Scientist: The target is an LSM domain-containing protein from Bacillota, with this sequence: MRREQLEQMLGKKVTVTLFNNAVYTGTLRKTRDEAFKDNPNLFIPWKYYFLTNETNQCVSCLFRTSHVRSCKVIE

The starting binder is a nanobody of 117 residues: QLQLVESGGGLVQAGGSLRLSCTASGSSYGMGWFRQGPGKEREFVAYIVEIDGNTYYADSVKGRFTISRDNAKNTLYLQMNSLKSEDTAVYYCAALYVRRGRFENVWGKGTRVTVSS

The two are predicted to dock like this:
């Protein structure tokens, strides 16, 4: 899946199917690196995506565009 | 709550090797190691991402330490080679988690590593 296509879906509810056959549903989010560069107790790998539920809890692994078989917006 | 249990710490001579283990009770975005030396702030050591196994290391340990994970056993490893006295610290296993929209670590209790000259 191309990065541009996935980036257009940020903040939207999606169903993601990964190449490892995992399927997740939730709001598409992207990891951020800047908020954590000065925190000695936190390391966040950047350029990953993840999904959250309606209470902002993680419901997926971290993944990159290369891991995505399909991603479809749901309403 | 996710729980982490470290093991493998001990006393080792400089130039020696030690292998740390950390078993997790659940899933996370990825896991890593931090350490806190005497009188210092806790610092990042190494991290491995769950889905692709990409690894990240602090400059002070590159080439000497290797992080790995056995996903079937939900166990994280840190192979420490060519140990130096400055590697003396309590080593903490950490698992990356999101709570209330923010990234946080869940921490283990730590395992002590002492490197003697």
């Amino acid at each position: 899946m191309r990065r541009e296509q996935l980036e257009q879906m940020l903040g939207k509810k999606v169903t993601v199917t990964l190449f490892n056959n995992a399927v997740y549903t939730g709001t598409l989010r992207k990891t951020r690196d800047e908020a954590f560069k000065d925190n000695p107790n936190l390391f966040i790998p950047w350029k990953y995506y993840f999904l959250t539920n309606e209470t902002n809890q993680c419901v997926s692994c971290l993944f990159r565009t290369s891991h995505v078989r399909s991603c479809k917006v749901i309403e | 709550q996710l729980q982490l249990v470290e093991s493998g710490g001990g006393l080792v001579q400089a130039g020696g090797s030690l292998r740390l283990s950390c078993t997790a009770s659940g899933s996370s975005y990825g896991m890593g190691w931090f350490r806190q030396g005497p009188g210092k702030e806790r610092e990042f050591v190494a991290y491995i991402v769950e889905i692709d196994g990409n690894t990240y290391y602090a400059d002070s340990v590159k080439g000497r330490f290797t992080i790995s994970r056995d996903n079937a056993k939900n166990t994280l490893y840190l192979q420490m080679n060519s140990l130096k006295s400055e590697d003396t610290a309590v080593y903490y296993c950490a698992a990356l988690y999101v709570r209330r929209g923010r990234f946080e670590n869940v921490w283990g209790k730590g395992t002590r590593v002492t490197v003697s000259s």

How does it sit on the target?

Colleague: Every structure and outcome here is computed, and none rests on a binding measurement. Numbering runs sequentially along each chain, with no antibody scheme.

The nanobody's framework residues F34, F44 and Y47, along with Y56, cover a target loop running from N41 to P45. From CDR1, the first variable loop, Y29 meets target C58 and L62. In CDR2, I51 lies against target F63 and H67, while D52 and N54 hydrogen-bond to target Y48. In CDR3, F103 rests among target F36, L42, I44 and F50.

Scientist: What does the mutation I51->Y do?

Colleague: It is predicted to be neutral, so the starting design stays. Tyrosine keeps target H67, gives up F63 and reaches L18, N20 and C61, with a hydrogen bond to N20. The wider reach brings no net gain in this design.

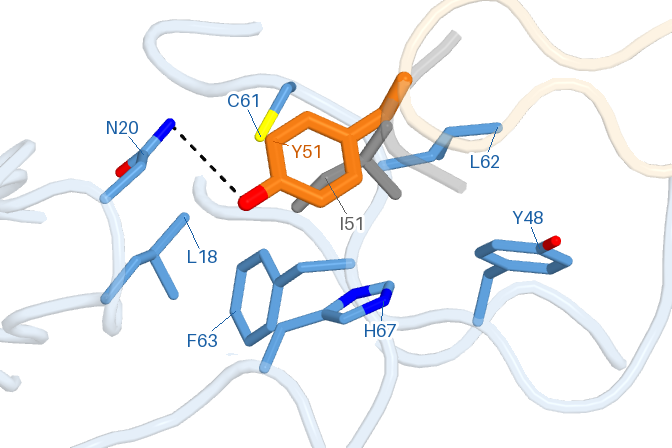
Binder mutation I51->Y, with the old side chain gray, the new one orange, and target residues including L18, N20, C61 and H67 blue. Here and below, any dashes link polar atoms that lie close in one sampled model; a bond that most other predictions lack is treated as absent in the text.

Scientist: How does Y47->E/N105->M fare?

Colleague: It is far inferior by the score and is dropped. Binder Y47 originally lies against target F43 and P45, and N105 hydrogen-bonds to the backbone of target N41. The variant cannot be placed reliably, so its contacts are unknown. A charge beside that nonpolar patch could be costly, but either mutation may be responsible.

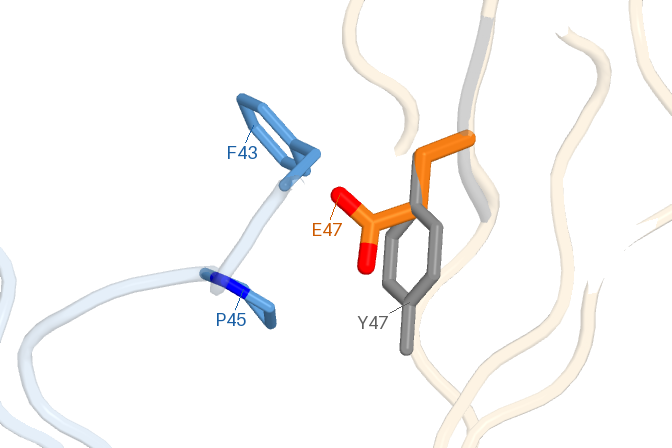
Y47->E, overlaid on the earlier design's pose, beside target F43 and P45.

Scientist: And Y29->W?

Colleague: Predicted affinity is about the same, and tyrosine stays. Tryptophan retains target C58 and L62, adds F50 and hydrogen-bonds to the backbone of S60. A larger ring seems to fit, though its extra contacts bring no advantage.

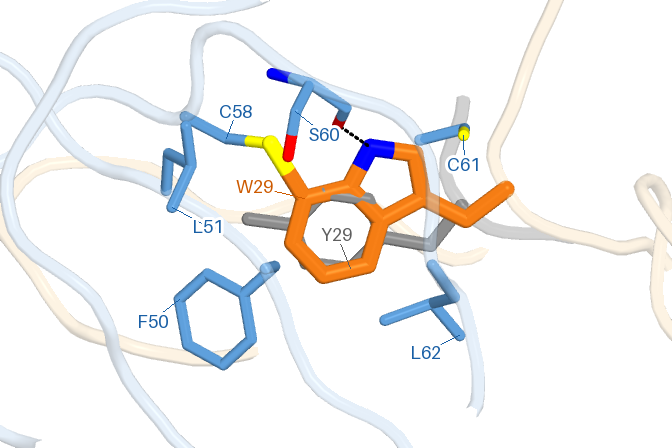
Y29->W with target F50, C58, S60 and L62.

Scientist: What about I51->M?

Colleague: This design is level with the start by the score and is not kept. Methionine holds on to target H67 but loses F63, suggesting that the F63 contact is dispensable.

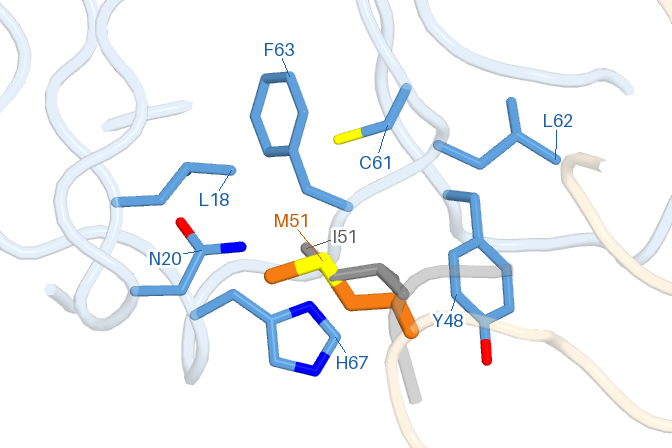
I51->M near target C61, F63 and H67.

Scientist: What happens with Y47->F/E50->D?

Colleague: The pair is expected to enhance affinity, and this becomes the best design so far. Phenylalanine meets target F43 and P45 as tyrosine does, only without the hydroxyl. Binder position 50 has no consistent target contact with either acid. This design alone cannot tell us which mutation helps.

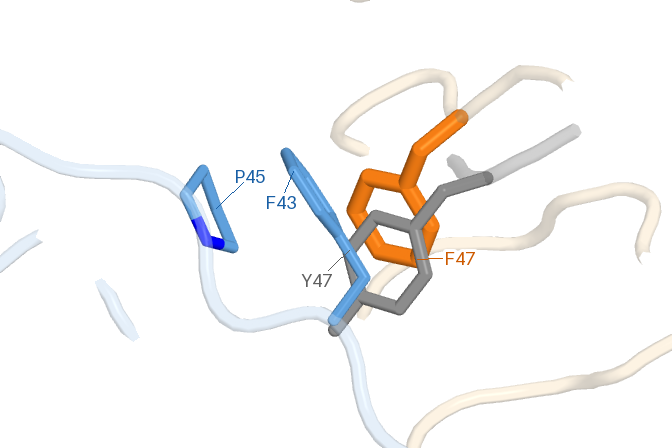
Y47->F beside target F43 and P45.

Scientist: On that background, what does D52->M do?

Colleague: It is predicted to be deleterious, so aspartate stays. In the best design so far, D52 touches target Y48 and H67, hydrogen-bonds to Y48 and forms a salt bridge with R64. Methionine lies against R64 and H67 but makes neither polar interaction, which probably explains the decline. Binder Y29 also loses contact with target C61.

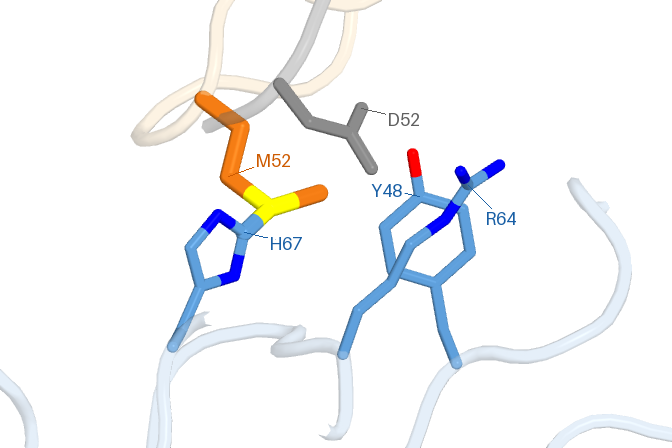
D52->M among target Y48, R64 and H67.

Scientist: What if F47->Y restores the tyrosine?

Colleague: The design is inferior by the score, and F47 is retained. Both rings contact target F43 and P45, and binder F103 even gains target F36. Because D50 remains in the binder, this comparison isolates position 47 and favors phenylalanine. A plausible reason is that a hydroxyl gives up water near this nonpolar patch without finding a new partner.

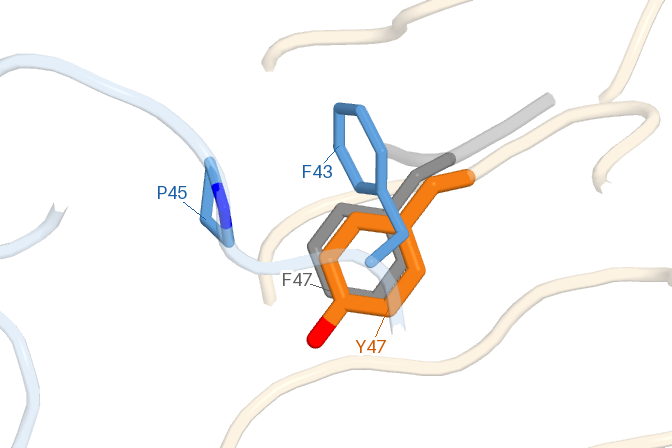
F47->Y next to target F43 and P45.

Scientist: How does Y29->L compare?

Colleague: It is superior by the score and joins F47 and D50 in the best design so far. On this background tyrosine contacts only target C61, whereas leucine engages C58, C61 and L62. Its compact, branched shape may settle into that hydrophobic stretch better than either aromatic side chain.

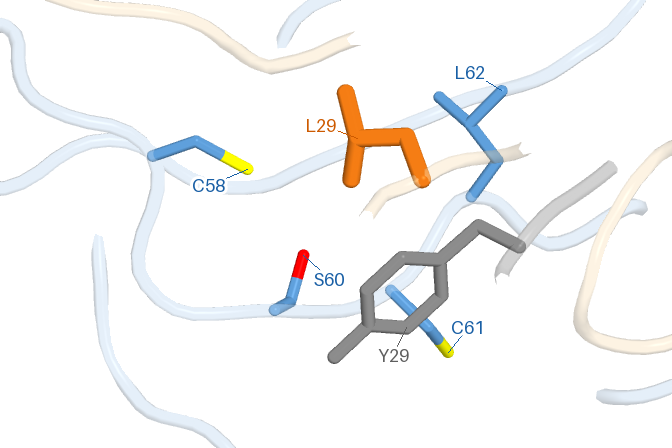
Y29->L with target C58, C61 and L62.

Scientist: What comes of L96->N?

Colleague: It is expected to reduce affinity sharply, and leucine stays. This CDR3 leucine only grazes target L42, F43 and P45. Asparagine brushes those and I44, while binder Y56 loses target W46. Such light contacts hardly explain the size of the effect, though an amide may be costly to bury beside a greasy loop.

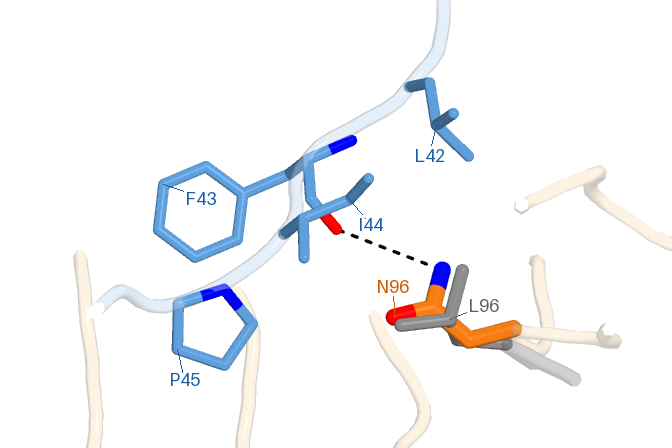
L96->N by target L42, F43, I44 and P45.

Scientist: And R99->L, also in CDR3?

Colleague: The prediction is neutral, so arginine remains. It skims target N56, and leucine skims N56 and Q57. The position appears peripheral, with little depending on its charge.

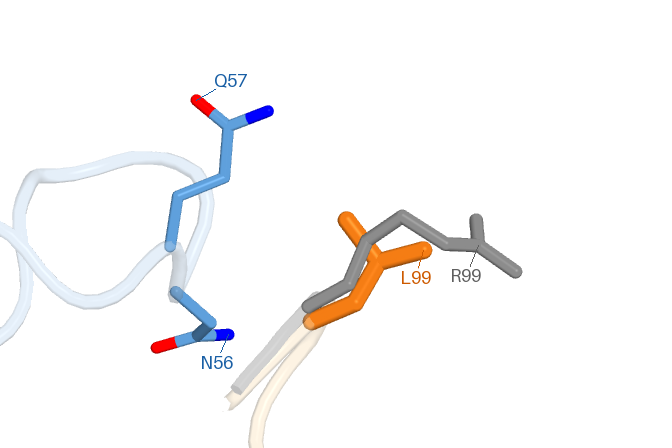
R99->L near target N56 and Q57.

Scientist: What does I51->Y do on the present background?

Colleague: Here it is predicted to be beneficial, and it is carried forward. Isoleucine contacts target C61, F63 and H67; tyrosine trades F63 for L18 and N20. Much the same reach gives no gain in the starting design, so its value seems to depend on the binder's intervening mutations at 29, 47 and 50. The contacts do not reveal how.

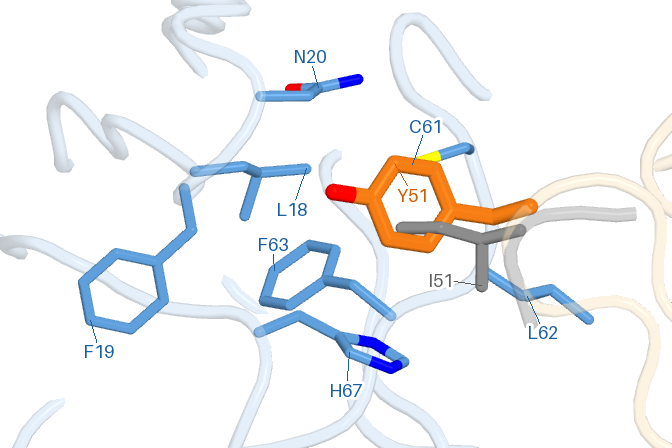
I51->Y amid target L18, N20, C61, F63 and H67.

Scientist: How about Y51->I/V98->I?

Colleague: That pair is inferior by the score to the best design so far and is set aside. Position 51 regains target F63 but surrenders L18 and N20, and binder L29 loses target C58. In CDR3, either side chain at 98 contacts target F50 and C58. Removing the tyrosine could account for the decline, leaving the effect of I98 uncertain.

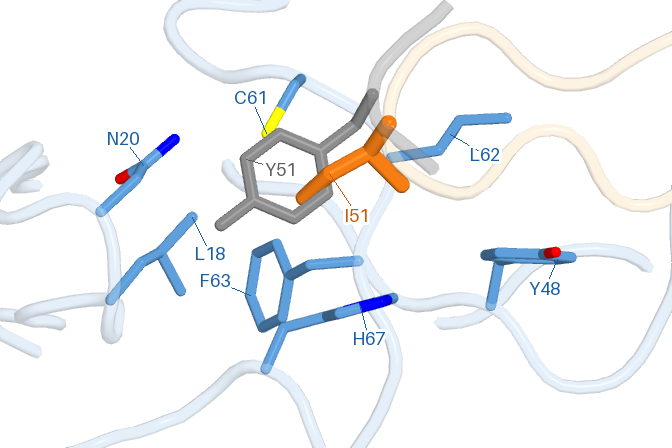
Y51->I with target L18, N20, C61, F63 and H67.

Scientist: What is the outcome for F103->I?

Colleague: A large reduction in affinity is expected, so phenylalanine stays. Its ring spans target F36, L42, I44 and F50, while isoleucine reaches only I44. Binder Y56 also loses a hydrogen bond to target R64. Being hydrophobic is apparently insufficient here: the side chain needs the breadth to span the cluster.

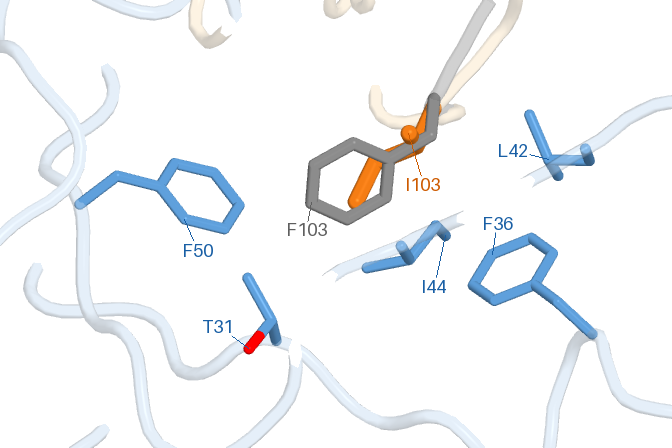
F103->I among target F36, L42, I44 and F50.

Scientist: And D52->N?

Colleague: It is predicted to be strongly deleterious and is discarded. Asparagine preserves the contacts with target Y48 and H67, including the hydrogen bond to Y48. Elsewhere, binder Y56 gains a hydrogen bond to target Y48, and binder Y51 loses target N20. With shape nearly unchanged, the likely cause is the missing negative charge near target R64, although a salt bridge appears in only some of the models.

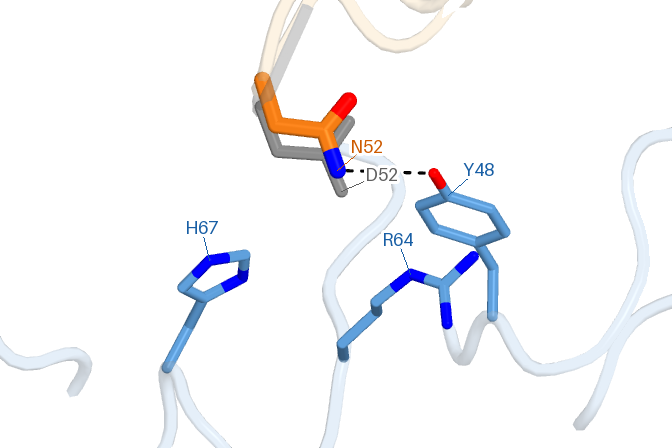
D52->N beside target Y48, R64 and H67.

Scientist: What does N54->M give?

Colleague: The design is equivalent by the score, and asparagine stays. Methionine forfeits the hydrogen bond to target Y48 and only brushes Y48 and R64. Meanwhile, binder D52 gains a salt bridge to target R64, and binder F103 loses target F36. These shifts may cancel, or the hydrogen bond may simply matter little.

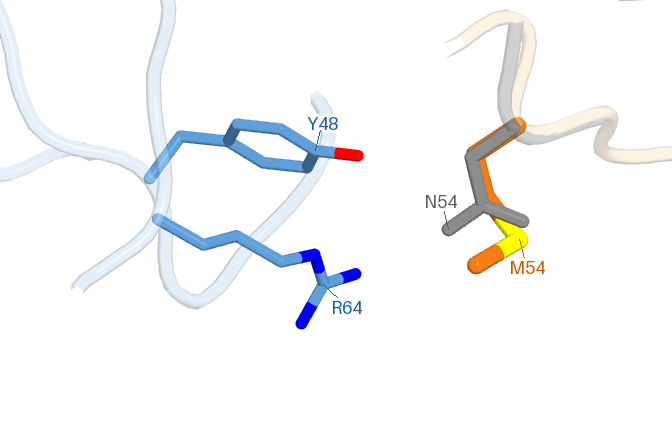
N54->M near target Y48 and R64.

Scientist: How does V98->I/N105->S turn out?

Colleague: It is expected to reduce affinity, and neither mutation is kept. Isoleucine again preserves the contacts with target F50 and C58. Serine loses the hydrogen bond to the backbone of target N41 and sits just within reach of N41 and L42, while binder F34 gains target F43. Serine may be too short for that bond, but the two mutations' effects are not separated.

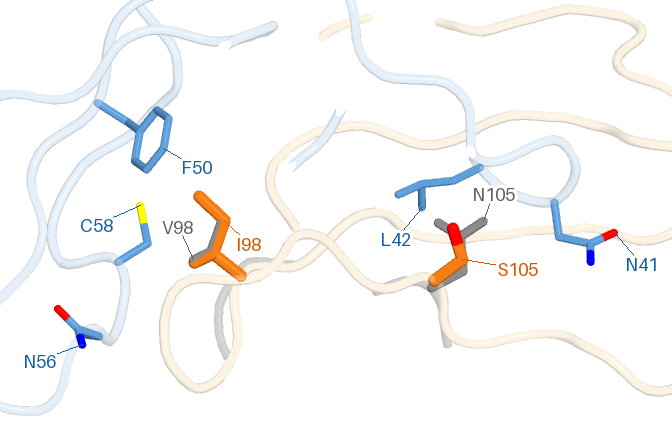
V98->I/N105->S with target N41, L42, F50 and C58.

Scientist: What about V49->M?

Colleague: By the score it is far inferior, so valine stays. Valine sits at the base of CDR2 against target P45 and Y48, and methionine keeps both while adding L62. Binder F103 also gains target L62, but binder L29 loses target C58 and binder V98 loses target F50. The longer chain may crowd the middle of the interface and disturb the fit around it.

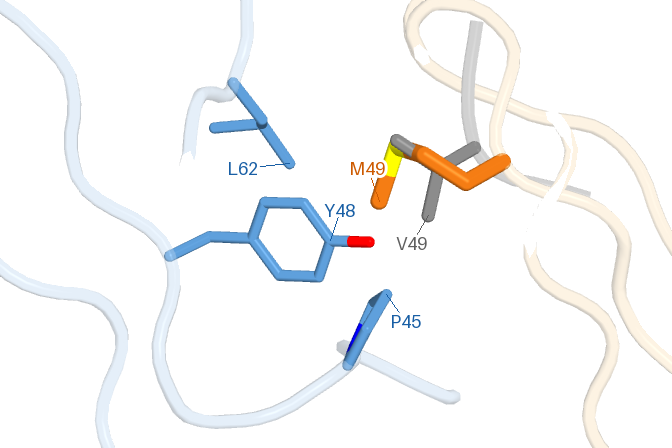
V49->M among target P45, Y48 and L62.

Scientist: And L29->I/Y51->I?

Colleague: Together they are predicted to be highly deleterious and are dropped. Position 29 keeps target C58 and L62 but loses C61. Position 51 loses target L18, N20 and C61, ending up against F63 and H67. The backbone hydrogen bond between binder G101 and target N56 also disappears. Leaving C61 uncovered from both positions may compound the loss of tyrosine, though I29 is not examined alone.

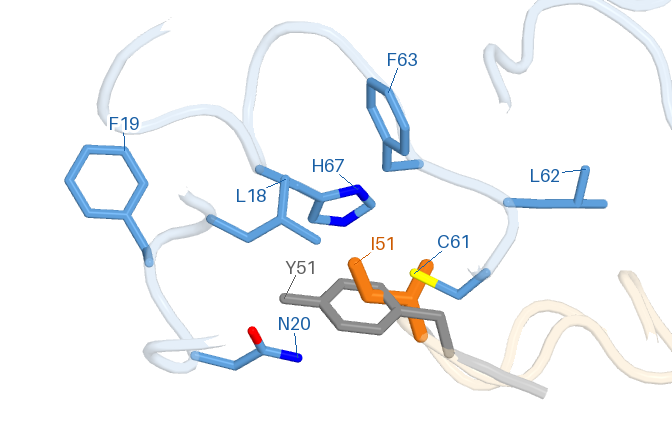
Y51->I beside target L18, N20, C61, F63 and H67.

Scientist: What does D52->L do?

Colleague: It is expected to reduce affinity greatly, and aspartate is retained. Leucine still touches target Y48 and H67, but its side chain has no charge and cannot hydrogen-bond. Binder V49 gains target L62 and binder Y56 gains a hydrogen bond to target Y48, without making up the loss. Methionine, asparagine and leucine all lack the negative charge, which points to it as the important feature.

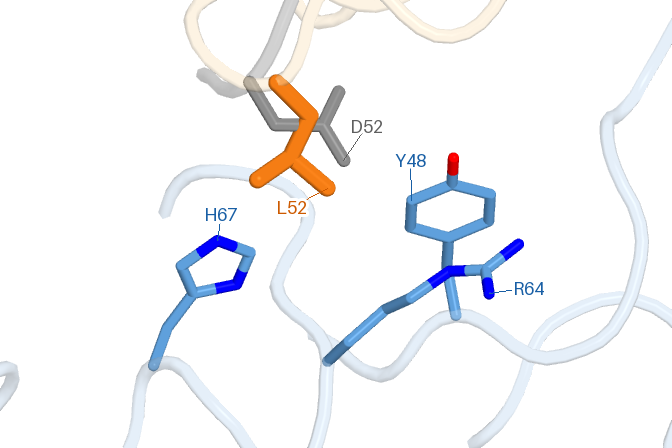
D52->L with target Y48, R64 and H67.

Scientist: Which design is best overall?

Colleague: The one carrying Y29->L/Y47->F/E50->D/I51->Y. It is far superior to the start by the score, and its interface is predicted with moderate confidence. Its sequence is: QLQLVESGGGLVQAGGSLRLSCTASGSSLGMGWFRQGPGKEREFVAFIVDYDGNTYYADSVKGRFTISRDNAKNTLYLQMNSLKSEDTAVYYCAALYVRRGRFENVWGKGTRVTVSS

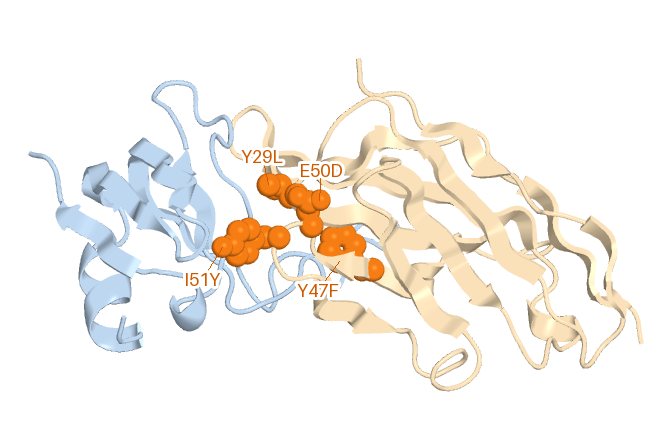
The whole final complex, with the target pale blue, the binder pale orange, and the side chains that differ from the start as orange spheres.

Scientist: So what does this target want from a binder?

Colleague: The predictions favor a closely fitted hydrophobic surface with a well-placed acid. On the binder, that means a broad ring at 103 for target F36, L42, I44 and F50, phenylalanine at 47 for target F43 and P45, and nonpolar leucine at 96 beside the same loop. They favor compact valine at 49, leucine at 29 against target C58, C61 and L62, and, alongside the other retained mutations, tyrosine at 51 reaching target L18 and N20. The acid is aspartate at 52, near target Y48, R64 and H67. Binder D50 is carried along with no separate evidence of benefit, while positions 54 and 99 each tolerate a hydrophobic replacement.

The predictions argue against neutralizing binder position 52, shrinking 103, lengthening 49, making 96 polar or restoring the hydroxyl at 47. More tentatively, they favor keeping binder N105 and its hydrogen bond to the target backbone. Extra contacts alone are a poor guide, since a larger side chain can touch more of this target while predicted affinity stays level or falls.